# Minibinder substitutions against a DUF3795 domain-containing protein

The target was a DUF3795 domain-containing protein.

Target sequence: MAVLSPLCQLKGGCMGCCGHSFTSAIHIRQAINDNTKEFQERKPKTETEFLSFRDCYEAMDLHHGVCRNLVQEKGCFHCPLHPARHNDKDLRINHCDVDYLCPTARSFATWDKKRQDHFLQFIEKQDVDNVTYSIKMDNGEMLKEFTAKDI

Starting binder sequence: SPRREFSPAQAEEQRRHRVPYFRDRLEQDGLPFSEEEVARAYDRIRAEFGGRLSFPEFFAEMIYLLRFA

The two are predicted to dock like this:
């Protein structure tokens, strides 16, 4: 069964693994708003319709560093093509790099469960929204702040 | 509807994000290359294939150019 990473679900969602080199919070919000408007206009319901939404863009289309398929619903970021939303069928295949992890997520994946839980608790205490959370995960500041706290 | 073509400004924006992405992605697989090396490979693939490659095809071309060409 496909499940979302706990990192992807905190603070209204992380998009650090679905983008790169984010320029600014303003540009990120513009990109997400554009994507979300496209998604809401298409209102995909069937697999074919989701693939039609996906295929309007070439593979790895990054608008201001943000994947063109990434949307915001109910204040949370998510990829509408993720297998958790399609009975374990991954509609991202061939269109994006499903194996990419941002540097923070790579480090997280190497830790034992106890350290992973401490990091999640650390994130929960940060006063950040989903955009700031995503920027800090992508650029390594969240990890740096976590390791500095250990001193 | 037709697949979107990049304007020159959009193509440069894509390059600014995709080149560092590919460098970091290659490093994730234990294949460290400089950003300049990755940029040259990226530019060659864009020139030959435009936007026609899937991600796995693009990544395979990138590895071929960086390791074997």
């Amino acid at each position: 069964m496909a499940v979302l990473s706990p990192l992807c679900q905190l603070k209204g969602g992380c998009m650090g693994c679905c983008g790169h080199s984010f320029t600014s919070a303003i540009h990120i919000r513009q990109a997400i708003n554009d994507n979300t408007k496209e998604f809401q206009e298409r209102k995909p319901k069937t697999e074919t319709e989701f693939l039609s939404f996906r295929d309007c863009y070439e593979a790895m289309d990054l608008h201001h560093g943000v994947c063109r398929n990434l949307v915001q619903e109910k204040g949370c970021f998510h990829c509408p093509l993720h297998p958790a939303r399609h009975n374990d069928k991954d509609l991202r295949i061939n269109h994006c790099d499903v194996d990419y992890l941002c540097p923070t997520a790579r480090s997280f994946a190497t830790w034992d469960k106890k350290r992973q839980d401490h990091f999640l608790q650390f994130i929960e205490k940060q006063d950040v929204d989903n955009v700031t959370y995503s920027i800090k995960m992508d650029n390594g500041e969240m990890l740096k702040e976590f390791t500095a706290k250990d001193i | 509807s037709p697949r979107r073509e990049f304007s020159p400004a959009q193509a440069e924006e894509q390059r600014r994000h995709r080149v560092p992405y590919f460098r970091d992605r290659l490093e994730q697989d234990g294949l460290p290359f400089s950003e300049e090396e990755v940029a040259r490979a990226y530019d060659r693939i864009r020139a030959e294939f435009g936007g026609r490659l899937s991600f796995p095809e693009f990544f395979a071309e990138m590895i071929y150019l960086l390791r074997f060409a």

All structures and binding effects here are computed estimates, still to be confirmed by experiment.

## 1. R3F and R46Q

The R3F/R46Q mutant was predicted to bind worse than the starting design, which remained the incumbent. In the binder's N-terminal loop, F3 kept the arginine's packing against target E58 and added target Y57. In helix 2, however, neutral Q46 only grazed E58, where R46 had formed a salt bridge. Losing that charge pair may have outweighed the added packing, though the substitutions were not tested separately.

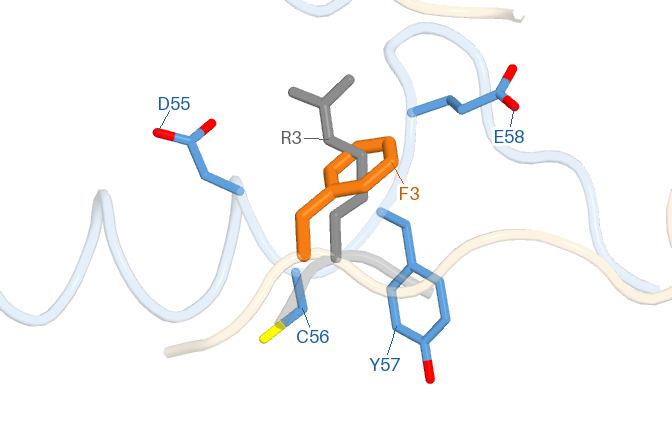
Binder R3F near target C56, Y57 and E58, with the old side chain in gray, the new one in orange and target residues in blue. Dashes in these pictures mark polar contacts in a single prediction; the discussion ignores those that don't recur across predictions.

## 2. F6K

F6K made no appreciable difference in the prediction and was not kept. The loop phenylalanine had rested against target E58 and D61. Lysine still packed against E58 and formed salt bridges with both acids. Such pairs must compete with water, which may explain why complementary charge brought no net gain.

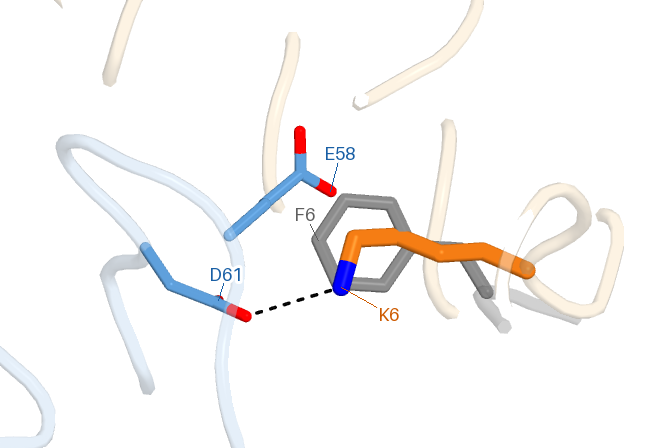
Binder F6K beside target E58 and D61.

## 3. E13R and R25K

Together, E13R and R25K underperformed badly in silico, and the mutant could not be placed reliably on the target. In the incumbent's helix 1, E13 hydrogen-bonded to target H64, including its backbone, while R25 packed against target D97 and Y100 and formed a salt bridge with D97. Reversing the charge at 13 and shortening the basic side chain at 25 could each have disturbed an anchor.

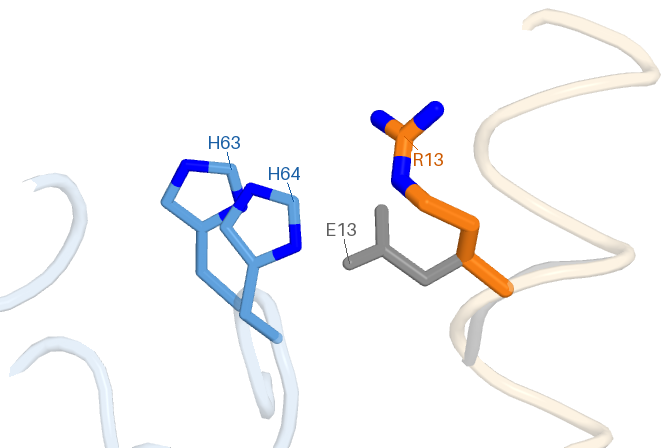
Binder E13R, overlaid on the earlier design's pose, with target H63 and H64.

## 4. R4S and D24S

The mutant carrying R4S and D24S came out level in the prediction, so the incumbent stayed. Loop residue R4 had packed against target Y57, close to the like charge of target R68; S4 merely brushed target E58. In helix 1, S24 exchanged the aspartate's hydrogen bond to target H20 for bonds to target Y100 and R106, and packed against H20 and Y100. Gains and losses may have cancelled.

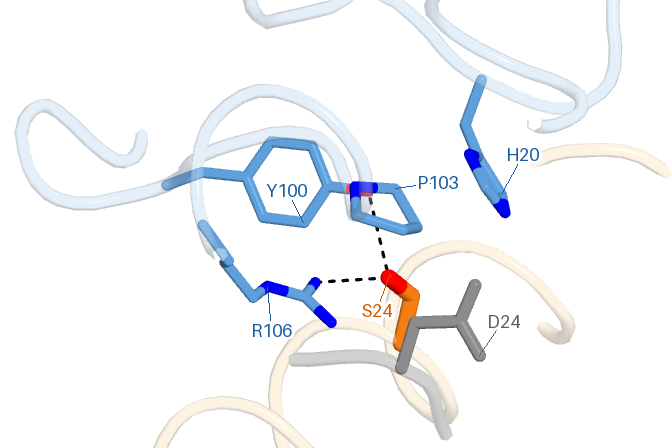
Binder D24S among target H20, Y100, P103 and R106.

## 5. P56N

With P56N, predicted binding was essentially unchanged, and the substitution was dropped. The proline in binder helix 3 had packed against target N94, whereas asparagine hydrogen-bonded to it. This polar neighbor apparently accepted either kind of contact.

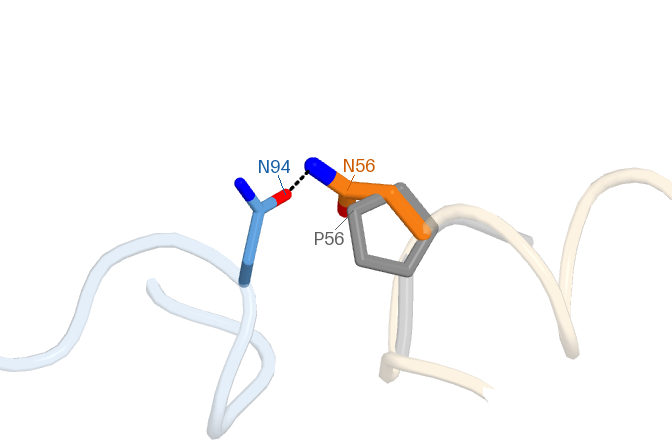
Binder P56N next to target N94.

## 6. F22S

F22S was predicted to bind far worse, and no dependable binding pose emerged. F22, in helix 1, had made no consistent contact with the target, so direct contacts did not explain the result. Its large hydrophobic ring may have supported the binder's fold or positioned neighboring interface residues, which a small polar serine could not do.

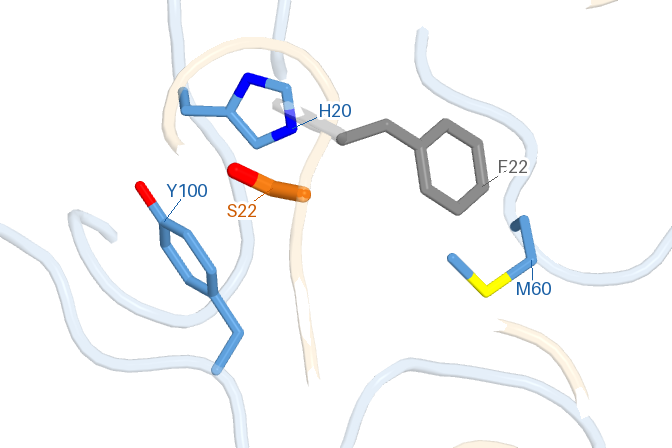
Binder F22S with target H20, M60 and Y100.

## 7. H17S and R25L

Combining H17S with R25L put the mutant far behind in the prediction, without a trustworthy pose. In helix 1, H17 had hydrogen-bonded to the backbone of target H20, S21 and G65 and packed against S21, L62, H64 and G65. Serine was probably too small to fill that space, and leucine could not reproduce the salt bridge from R25 to target D97. Either loss might have been decisive.

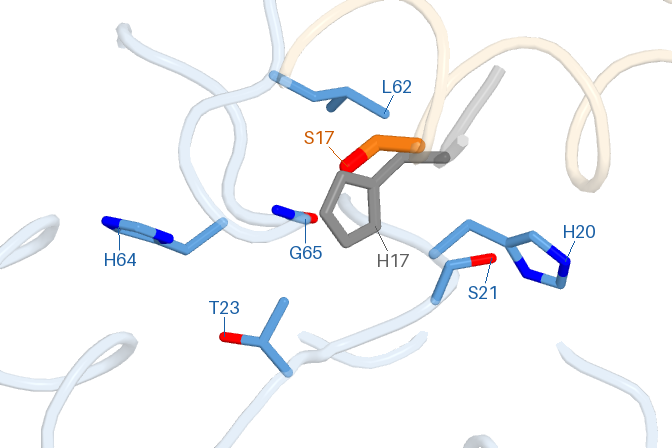
Binder H17S amid target H20, S21, L62, H64 and G65.

## 8. H17Y

H17Y performed on a par with the incumbent in silico and was not adopted. Tyrosine lost the histidine's hydrogen bonds to the target backbone but preserved its packing against target S21, L62, H64 and G65. Elsewhere, binder R4 gained a salt bridge with target E38. Filling the space at 17 seemed to matter more than those particular hydrogen bonds.

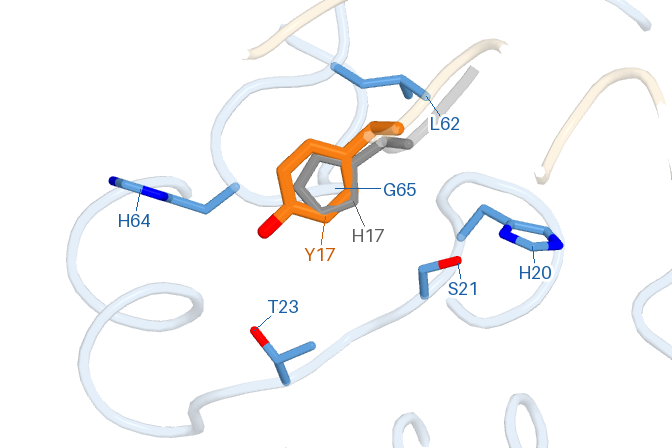
Binder H17Y with target H20, S21, L62, H64 and G65.

## 9. Y21K and Q28M

The Y21K/Q28M mutant was predicted to bind better and became the incumbent. Both positions lay in helix 1. K21 kept the tyrosine's packing against target H20 and Y100 but gave up its contacts with target M60 and D97. M28 lost the glutamine's hydrogen bonds to the backbone of target D99 and L101, and packed against Y100 as well as R106. Flexible side chains with nonpolar stretches may have suited the Y100 ring, but neither substitution could be credited alone.

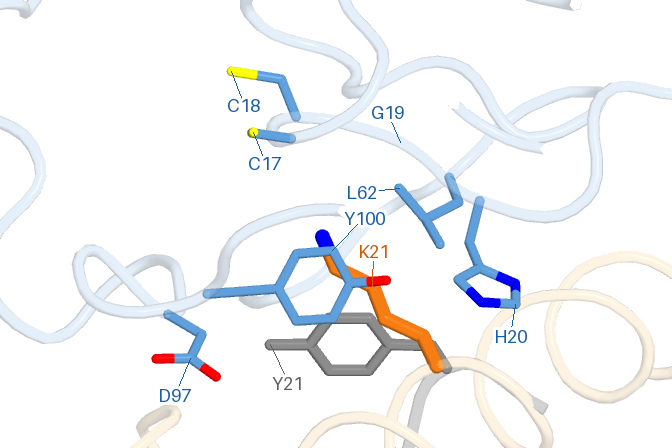
Binder Y21K near target H20, D97 and Y100.

## 10. R46E and F55L

R46E paired with F55L underperformed by a wide margin in silico, leaving the binding pose uncertain. Glutamate in helix 2 would have faced target E58 with a like charge, replacing the salt bridge from R46. In helix 3, F55 had packed against target M60, C96 and D97, with a backbone hydrogen bond to target N94. Repulsion, poorer filling by the smaller leucine, or both could have been responsible.

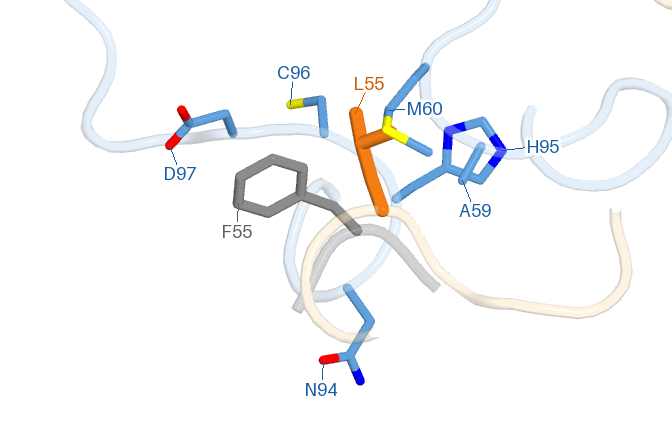
Binder F55L, superimposed on the earlier design's pose, with target M60, N94, C96 and D97.

## 11. Q14N

Q14N came out ahead in the prediction and was carried forward alongside K21 and M28. The shorter amide in helix 1 retained hydrogen bonds to target D61 and the backbone of target L62, and still packed against L62, though no longer against D61. Neighboring binder E13 gained packing and a hydrogen bond with target H63. Asparagine may have let the helix settle more favorably against this target loop.

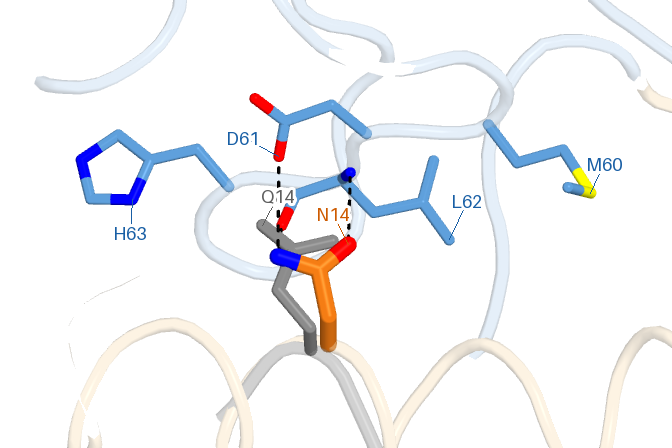
Binder Q14N alongside target M60, D61, L62 and H63.

## 12. H17Q

The prediction for H17Q was about even with the incumbent, which kept its histidine. Glutamine packed against target S21, L62 and H64 and hydrogen-bonded to the backbone of G65, but lost the bonds to H20 and S21. Taken with H17Y, this suggested that position 17 accepted different polar side chains of sufficient size, aromatic or not.

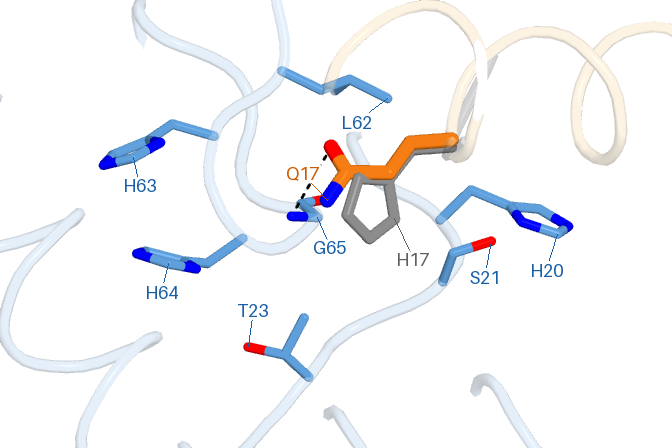
Binder H17Q surrounded by target H20, S21, L62, H64 and G65.

## 13. M28K and S54A

A mutant with M28K and S54A was predicted to bind much worse. K28 lost the methionine's packing against target Y100 and kept only target R106, itself positively charged. In the loop before helix 3, A54 packed against target N94 as serine had. Binder E13 and D24 also lost hydrogen bonds to target H63 and H20, respectively. The contacts pointed toward position 28, although removing the serine hydroxyl could have affected the binder's own structure.

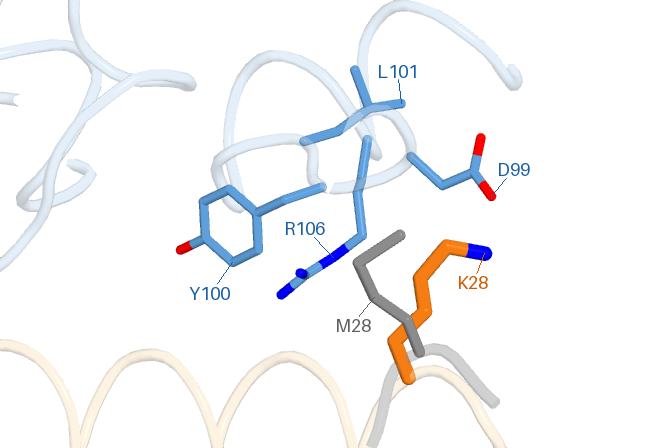
Binder M28K with target D99, Y100, L101 and R106.

## 14. R4D and E13K

R4D plus E13K fell far behind in the prediction. In the incumbent, R4 formed a salt bridge with target E38, a backbone hydrogen bond with target C56, and packing and a hydrogen bond with target Y57. E13 engaged target H63 and H64. After the charge reversals, neither position held a lasting contact. The earlier mutant containing R4S had been tolerated, so acid at 4 or base at 13 seemed likelier causes than simply losing arginine.

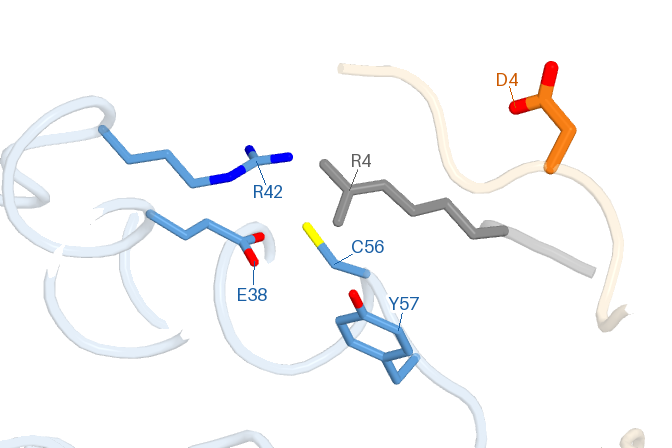
Binder R4D near target E38, R42, C56 and Y57.

## 15. S1W and R46K

The S1W/R46K mutant underperformed in silico. At the N-terminus, serine had hardly reached target R42 and S52, whereas tryptophan packed against both, plus F53 and C56. K46 preserved the salt bridge with target E58, so the substituted residues' own contacts did not account for the decline. Elsewhere, binder R18 and K21 gained packing, while R3, E13 and N14 lost contacts with target Y57, H63 and L62, respectively, perhaps reflecting a less favorable seating.

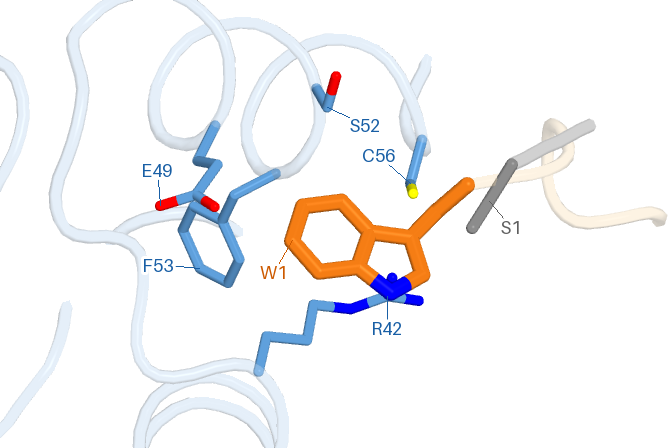
Binder S1W with target R42, S52, F53 and C56.

## 16. F6M and E13D

F6M with E13D outperformed the incumbent in silico and replaced it. M6 kept packing against target E58 but lost target D61. The shorter D13 retained only the hydrogen bond to the backbone of target H64. Farther along helix 1, D24 exchanged its hydrogen bond to target H20 for a salt bridge with target R106. A small repositioning may have helped, but the reduced local contacts did not explain the gain or show which substitution produced it.

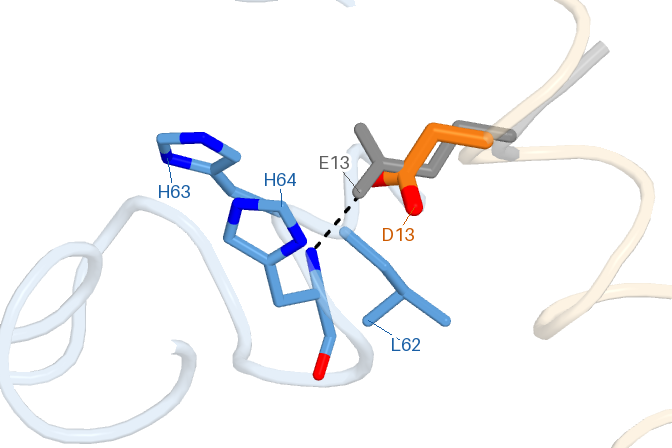
Binder E13D beside target L62, H63 and H64.

## 17. D13Y and M28L

With D13Y and M28L, the mutant was predicted to bind far worse and was not kept. Y13 lost the aspartate's bond to the backbone of target H64 and found no stable replacement. Branched L28 touched target R106 but, unlike methionine, missed Y100. Binder D24 also lost its contacts with Y100 and R106, returning to target H20. Both ends of this stretch of helix 1 appeared to loosen, so the cost could not be assigned to one substitution.

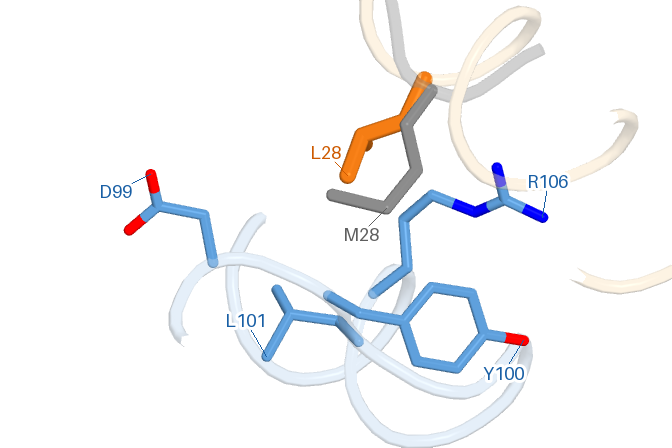
Binder M28L near target D99, Y100, L101 and R106.

## The best design and what the target favored

The best design came from mutant 16 and carried F6M, E13D, Q14N, Y21K and Q28M. It was predicted to bind far better than the starting design, with a confidently modelled interface.

Final binder sequence: SPRREMSPAQAEDNRRHRVPKFRDRLEMDGLPFSEEEVARAYDRIRAEFGGRLSFPEFFAEMIYLLRFA

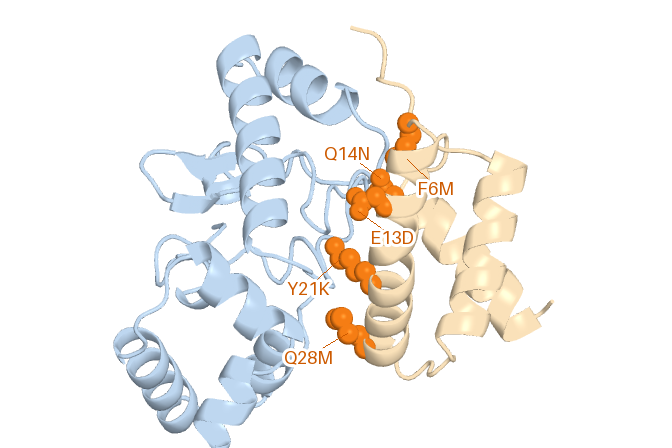
The final complex, with the target in pale blue, the binder in pale orange and side chains differing from the start as orange spheres.

The predictions favored an interface carried mainly by binder helix 1, lying across the target's loops. At one end, they favored a small acid at 13 near target H64, asparagine at 14 against D61 and L62, and a sizeable polar residue at 17. At the other, binder K21, D24, R25 and M28 gathered around target Y100, with D24 and R25 pairing with target R106 and D97. Methionine was the favored residue at 28, though only ever tested alongside other substitutions.

Between these ends, the favored design paired target E58 with binder R18 and R46, and covered target M60 with R18 and the phenylalanines at 22, 55 and 58. The N-terminal loop added packing against target Y57 and E58, while positions 6 and 56 tolerated different chemistries.

The clearest substitution to avoid was serine at 22. Evidence from paired substitutions also argued against basic or bulky residues at 13, lysine or leucine at 28, and replacing R25 or R46. Acid at 4, serine at 17, leucine at 55 and tryptophan at 1 were suspect on the same limited grounds. Extra contacts alone did not reliably improve predicted binding.